Side-chain changes in a minibinder against a Pyrobaculum DUF6884 protein

The starting design is a helical minibinder of 64 residues, and it has no reliably predicted position on its target, a DUF6884 domain-containing protein from Pyrobaculum. All structures and binding outcomes here are computed, not measured.

Target sequence: MYSVVTNCTAEKLGVAAPARELYRGPSVRRIAKVVDEARAAGIPAALYIISARYGLVREDEVLEPYDETLSGRSPEEIKSWARAVGLLDAVDKLAERSTVVVVASKPYYTAVEEVVCRRGLYVLAPYRACGRWIKTGNFNKHIALRSLLMSLSDGGSPPSHEESRNLRRRRV

Starting binder: MTEAERLRSLGFREYIAELRAFNAEASERGSSKEEDAAFRAELKERVGAKYGLDPDFFDFFLRQ

In silico complex, binder last:
Amino acid sequence: MYSVVTNCTAEKLGVAAPARELYRGPSVRRIAKVVDEARAAGIPAALYIISARYGLVREDEVLEPYDETLSGRSPEEIKSWARAVGLLDAVDKLAERSTVVVVASKPYYTAVEEVVCRRGLYVLAPYRACGRWIKTGNFNKHIALRSLLMSLSDGGSPPSHEESRNLRRRRV
Amino acid sequence: MTEAERLRSLGFREYIAELRAFNAEASERGSSKEEDAAFRAELKERVGAKYGLDPDFFDFFLRQ
Repeated sequence: MYSVVTNCTAEKLGVAAPARELYRGPSVRRIAKVVDEARAAGIPAALYIISARYGLVREDEVLEPYDETLSGRSPEEIKSWARAVGLLDAVDKLAERSTVVVVASKPYYTAVEEVVCRRGLYVLAPYRACGRWIKTGNFNKHIALRSLLMSLSDGGSPPSHEESRNLRRRRV
Repeated sequence: MTEAERLRSLGFREYIAELRAFNAEASERGSSKEEDAAFRAELKERVGAKYGLDPDFFDFFLRQ
């Protein structure tokens, strides 16, 4: 069982909706598509979203729209919020029953960094991260995620940092 | 951490937990928009009173 943890987006529907549908940003939609593809291929994968209002939410949880964001907050503010909303505990429990893969922007990674470090969770990111970090570009995280899920389901090694770097860094 | 910071964190956690439980029942509840708004307002008042917090705090935790 693989739990893919990504972050919410500022662009949202104007009405209550399942979390997967509420967040309209392309980053969430690309990651959700990879999870769909993995499930269609028989890989047991689920999507979770770090919501700046609600903490860790399942993809099918109905949520009301809101205007809160972690972007632009200090690491101290982010960590205080994460503890208050129970985010760290929720991710910790998720890691007890699944292989967790974090694919999130820096502020949302900061919110879960403590549990990532402690549990050695996978992180796909262009920035340095704790745990089992796989360095990516900004725009190819979903490609790296697809490769990682395929590799883990086959019992193989995760994709190399070099593979991810070649897809993105050489063009920047 | 100050006692005021602790009470705000505890109150916020309780409020969000109850709001999510309320939202999870939405499809089965059959309540009107007015009834749901009344519940959310009462929740803020009740949790606010419990922790000594202004009900408006619960809309703006990250704005501090």

Each design modifies the current lead, meaning the best binder so far, and is compared with it. Residues belong to the binder unless marked as the target's.

1. What do S9->E and F12->R do to target engagement? Prediction: Probably weaker engagement. Both changes put charges on helix 1, one replacing an aromatic ring. Neither this design nor the start can be placed with confidence, so contacts cannot explain the decline.

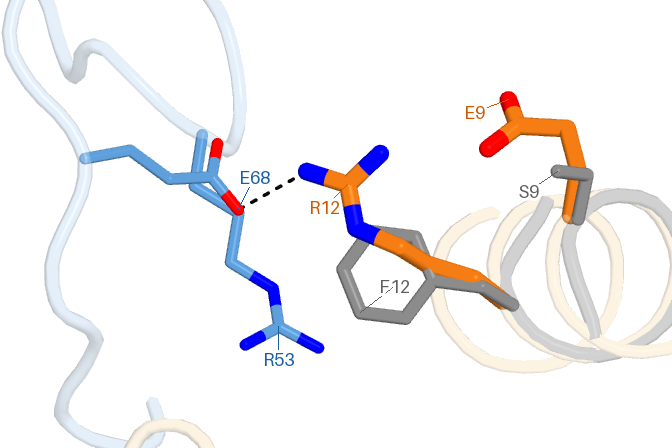
S9->E and F12->R near target R53 and E68, with the old binder laid onto the new pose; old side chains are gray, new ones orange and target residues blue. These views use one predicted model apiece and draw its polar contacts as dashes; a bond that most other predictions lack is treated as absent in the text.

2. Does R20->K make a better or a worse binder? Prediction: A worse binder. Lysine keeps the positive charge on helix 1 but offers fewer hydrogen-bonding options than arginine. Whether that matters is unclear, since both poses are uncertain. The start remains the current lead.

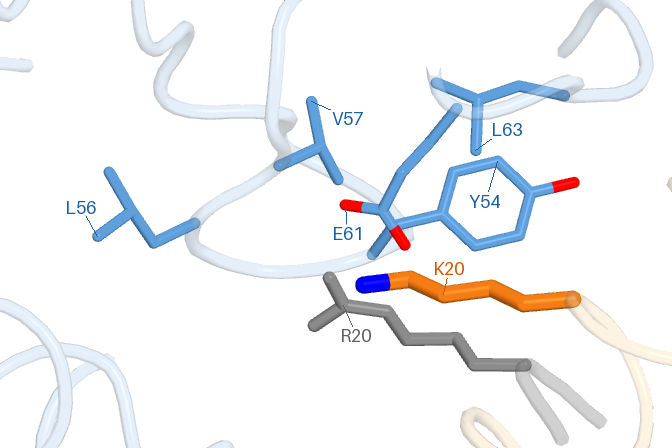
R20->K with target Y54, L56, V57, E61 and L63.

3. Do S9->E and F22->D compromise recognition of the target? Prediction: No, recognition improves greatly. The binder now has a well-defined pose, in which E9 forms a salt bridge with target R83 and rests against target A84. D22, also on helix 1, makes no consistent target contact. Neither change is tested alone, so the gain belongs to the pair, and both carry forward.

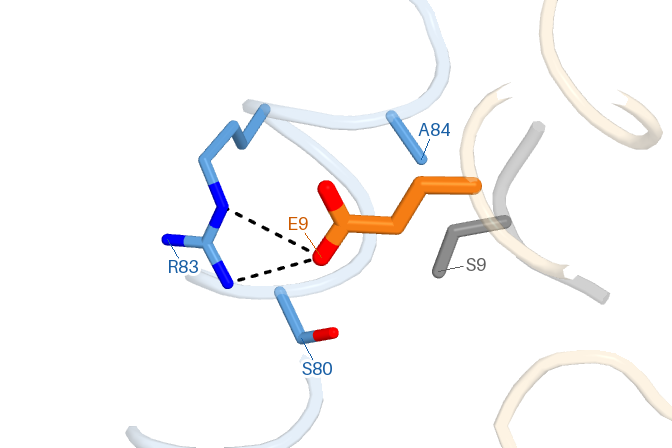
S9->E with target S80, R83 and A84.

4. Would dropping D36->R from the panel mean missing a better binder? Prediction: Yes, it is expected to bind better. On helix 2, D36 holds a negative charge beside target E64. Arginine keeps the contact and turns a likely repulsion into a salt bridge, while A24 comes to rest on target V62. This design becomes the current lead.

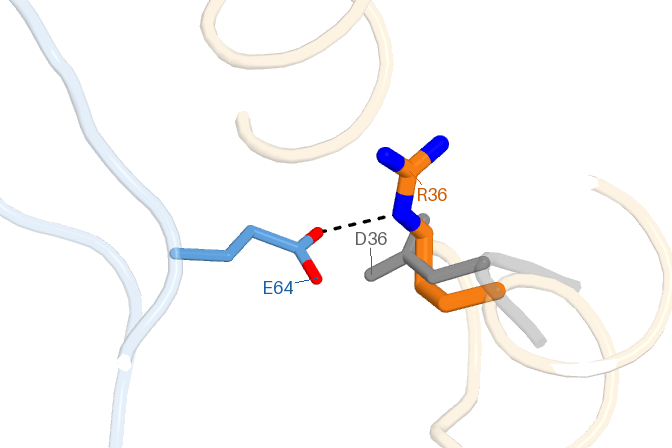
D36->R beside target E64.

5. Does S27->A weaken the interaction with the target? Prediction: No, it is essentially unaffected. Serine and alanine alike only graze target A16 and V62 from helix 1, suggesting that the hydroxyl contributes little. The current lead keeps S27.

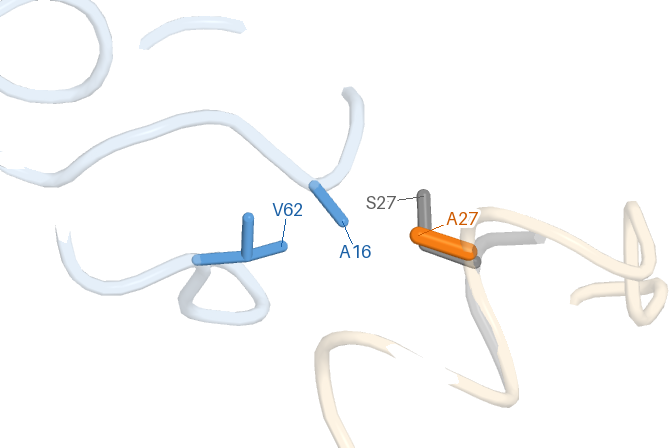
S27->A near target A16 and V62.

6. Plainly, do E9->F and N23->Y help or harm binding? Prediction: They harm it badly. In the current lead, E9 pairs with target R83 and N23 lies against target L63. With two bulky rings in their place, the binder has no dependable pose. The lost salt bridge, crowding or both could be responsible.

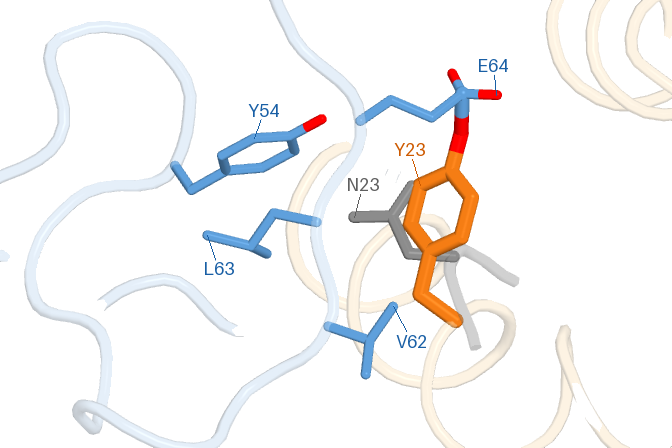
N23->Y with target Y54, V62, L63 and E64.

7. What follows for target engagement from F12->Y and N23->V? Prediction: Probably weaker engagement. Y12 keeps phenylalanine's contacts with target W81, A84 and V85. V23 touches target V62 and E64 as well as L63, but A24 loses target V62. A hydroxyl may be unwelcome in the nonpolar patch around position 12, though the two changes cannot be separated.

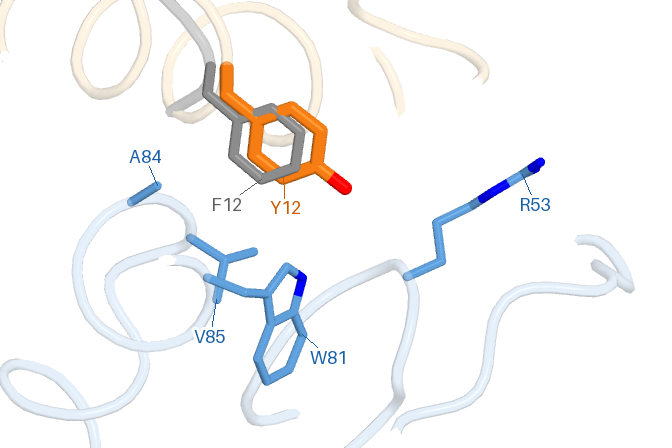
F12->Y with target R53, W81, A84 and V85.

8. Is the binder better or worse with F12->Q? Prediction: Worse. Glutamine still reaches target A84 and V85 but gives up target W81, and I16 loses its contact with target V85. A polar amide is probably a poor match for this hydrophobic surface.

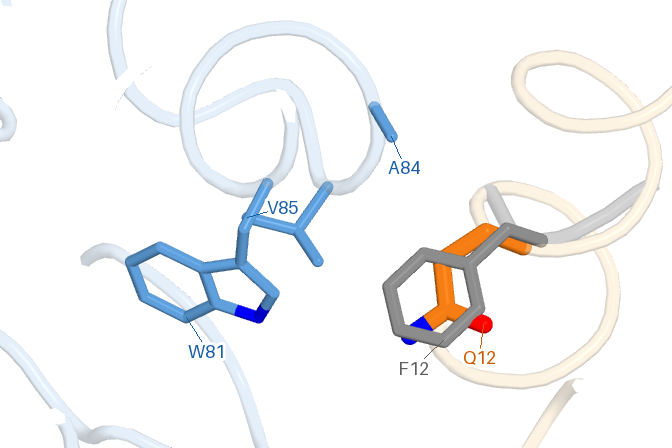
F12->Q with target W81, A84 and V85.

9. Do I16->W and F61->T compromise recognition? Prediction: Yes, severely. In the current lead, I16 on helix 1 sits against target R53, Y54 and V85, while F61 on helix 3 covers target S80, W81 and A84. The new design cannot be placed reliably. Tryptophan may be too large for its site, threonine too small and polar to replace a ring, or both.

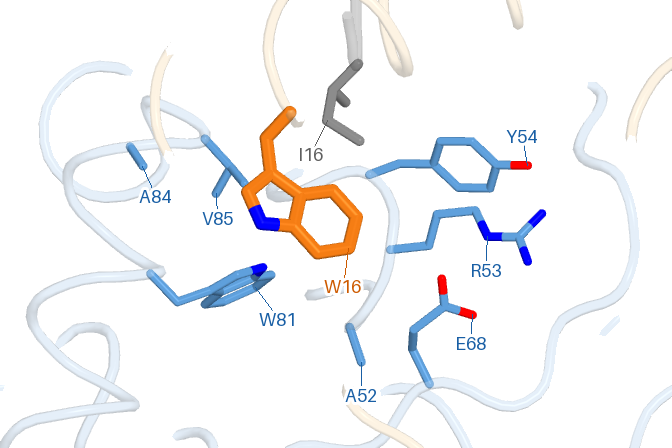
I16->W amid target residues including R53, Y54, W81 and V85.

10. Would leaving out the design with I16->L and L62->V mean missing a better binder? Prediction: No, modelled binding declines. L16 keeps target V85 but loses target R53 and Y54. On helix 3, L62 contacts target L70, R73 and W81, whereas valine meets only target E68. F61 also loses target S80 and A84, although R13 gains target V85. Both changes preserve hydrophobicity, which suggests that shape matters at one or both sites.

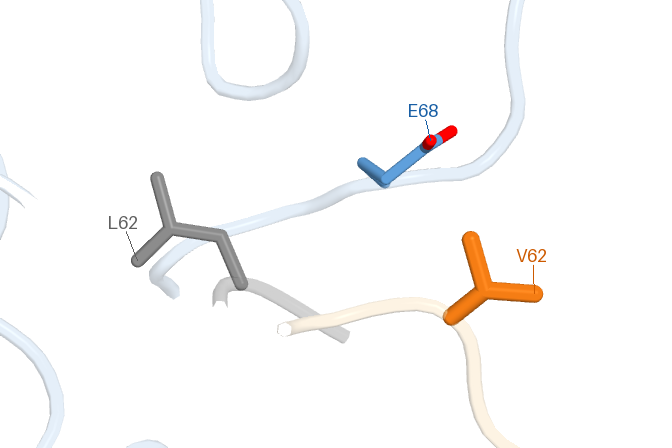
L62->V near target E68, with the old binder laid onto the new pose.

11. Do E9->D and I16->Q weaken the interaction? Prediction: Yes, greatly. D9 retains the salt bridge to target R83. Q16 keeps target V85 and hydrogen-bonds to the backbone of target R53, but loses target Y54. Elsewhere, R8 nears the like charge of target R83, and A24 leaves target V62. The new hydrogen bond apparently cannot offset these costs.

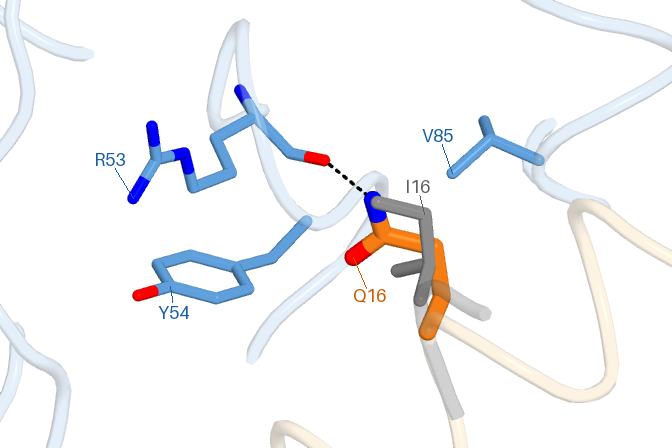
I16->Q with target R53, Y54 and V85.

12. Put simply, do R13->L and F61->P help or harm binding? Prediction: They do substantial harm. R13, on helix 1, hydrogen-bonds to the backbone of target R83 and A84 and forms a salt bridge with target D89. Leucine can do neither and just leans on target V85. P61 has no lasting target contact and may distort helix 3, and A24 loses target V62. Either change could account for much of the drop.

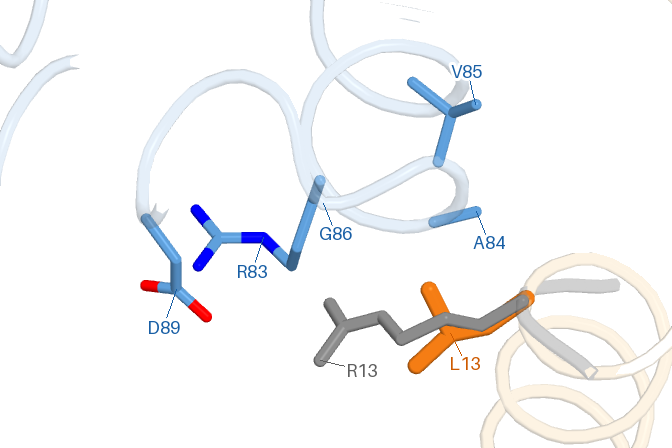
R13->L with target R83, A84, V85, G86 and D89.

13. What is the consequence of R20->T for target engagement? Prediction: Probably far weaker engagement. R20 hydrogen-bonds to the backbone of target Y54 and L56, lies against that tyrosine and pairs with target E61. With threonine, the pose becomes uncertain. Lysine also falls short in design 2, so the site seems to need arginine's branched, hydrogen-bonding tip beyond any need for charge.

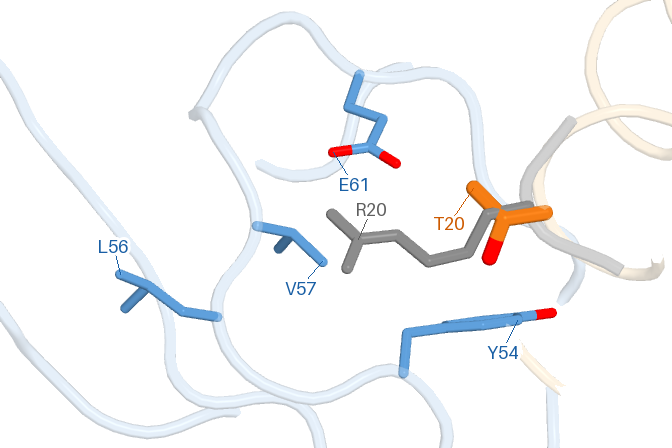
R20->T with target Y54, L56, V57 and E61, the variant laid onto the earlier design's pose.

14. Do E9->Q and F12->I make a better or a worse binder? Prediction: A better binder. Q9 keeps target A84 but loses the salt bridge, and I12 keeps target A84 and V85 but loses target W81. R13 gains target V85, while I16 loses target R53 and F61 loses target S80. These contacts do not readily explain the gain, though isoleucine may fit the nonpolar patch well. Both changes join the current lead.

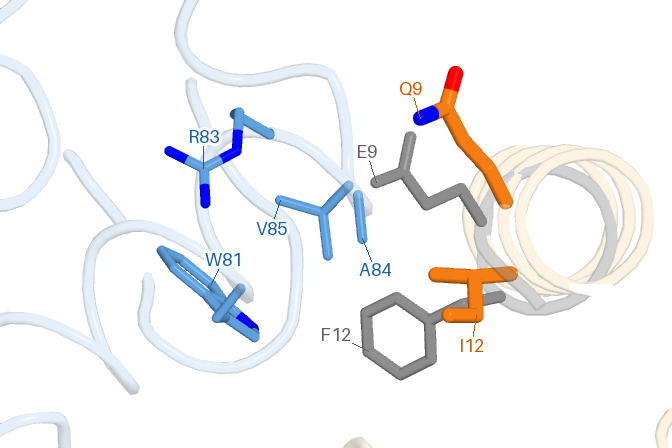
E9->Q and F12->I with target W81, R83, A84 and V85.

15. Does S27->E compromise recognition? Prediction: Yes, recognition suffers. Where serine only brushes target A16 and V62, glutamate presses against them. Holding a charge against nonpolar side chains probably costs more than the added contact returns.

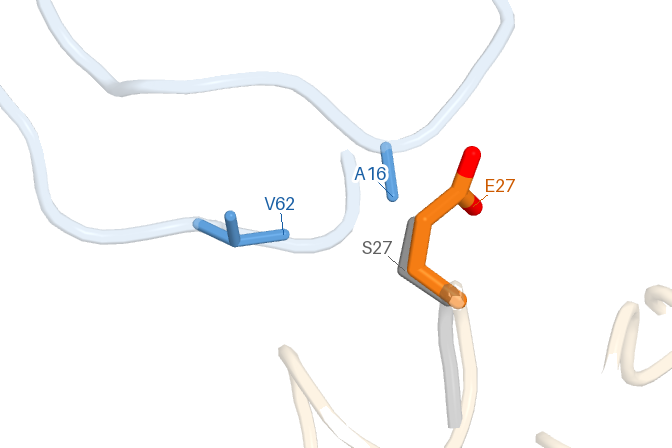
S27->E beside target A16 and V62.

16. Would setting aside S27->M and F61->A mean missing a better binder? Prediction: No, binding is expected to decline. M27 settles against target A16 and V62, but A61 lacks the ring's contacts with target W81 and A84. That loss plausibly outweighs any benefit from methionine, although neither change is tested alone.

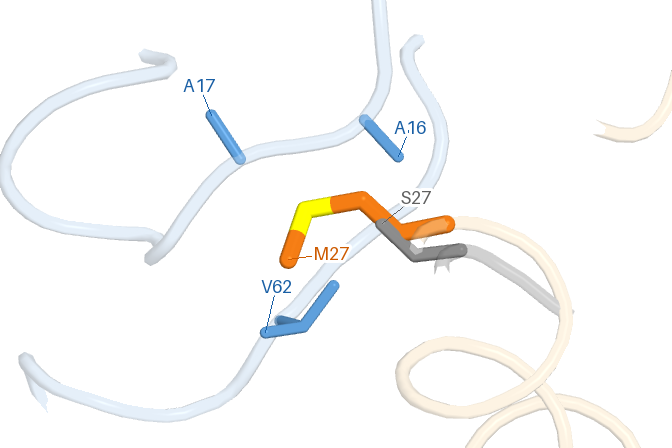
S27->M with target A16, A17 and V62.

The best overall is design 14, predicted to bind far better than the start. It differs from the start by S9->Q, F12->I, F22->D and D36->R.

Final binder: MTEAERLRQLGIREYIAELRADNAEASERGSSKEERAAFRAELKERVGAKYGLDPDFFDFFLRQ

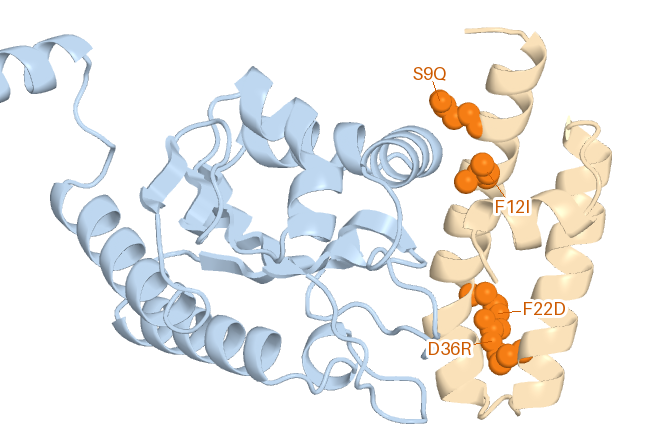
The final complex, with the target pale blue, the binder pale orange and side chains that differ from the start as orange spheres.

What does this target want from a binder? The predictions favor a hydrophobic center flanked by arginines. I12, I16, L19 and F61 cover target Y54, W81, A84 and V85. R13 and R20 combine backbone hydrogen bonds with salt bridges to target D89 and E61, respectively, while R36 and R40 pair with target E64. At the tail, R63 pairs with target E77 and Q64 hydrogen-bonds to target E68, though neither position is varied.

Single changes give the clearest support to arginine at 20 and 36, a nonpolar residue at 12, and a small, uncharged one at 27. Evidence for R13, I16, D22, N23 and F61 comes from paired changes and is less certain. Position 9 accepts glutamate or glutamine, so its salt bridge appears dispensable. The predictions disfavor acidic residues at 27 and 36, polar side chains in the hydrophobic center, and designs that remove the ring at 61. Added contact alone does not ensure better predicted binding; its chemistry has to suit the surface it meets.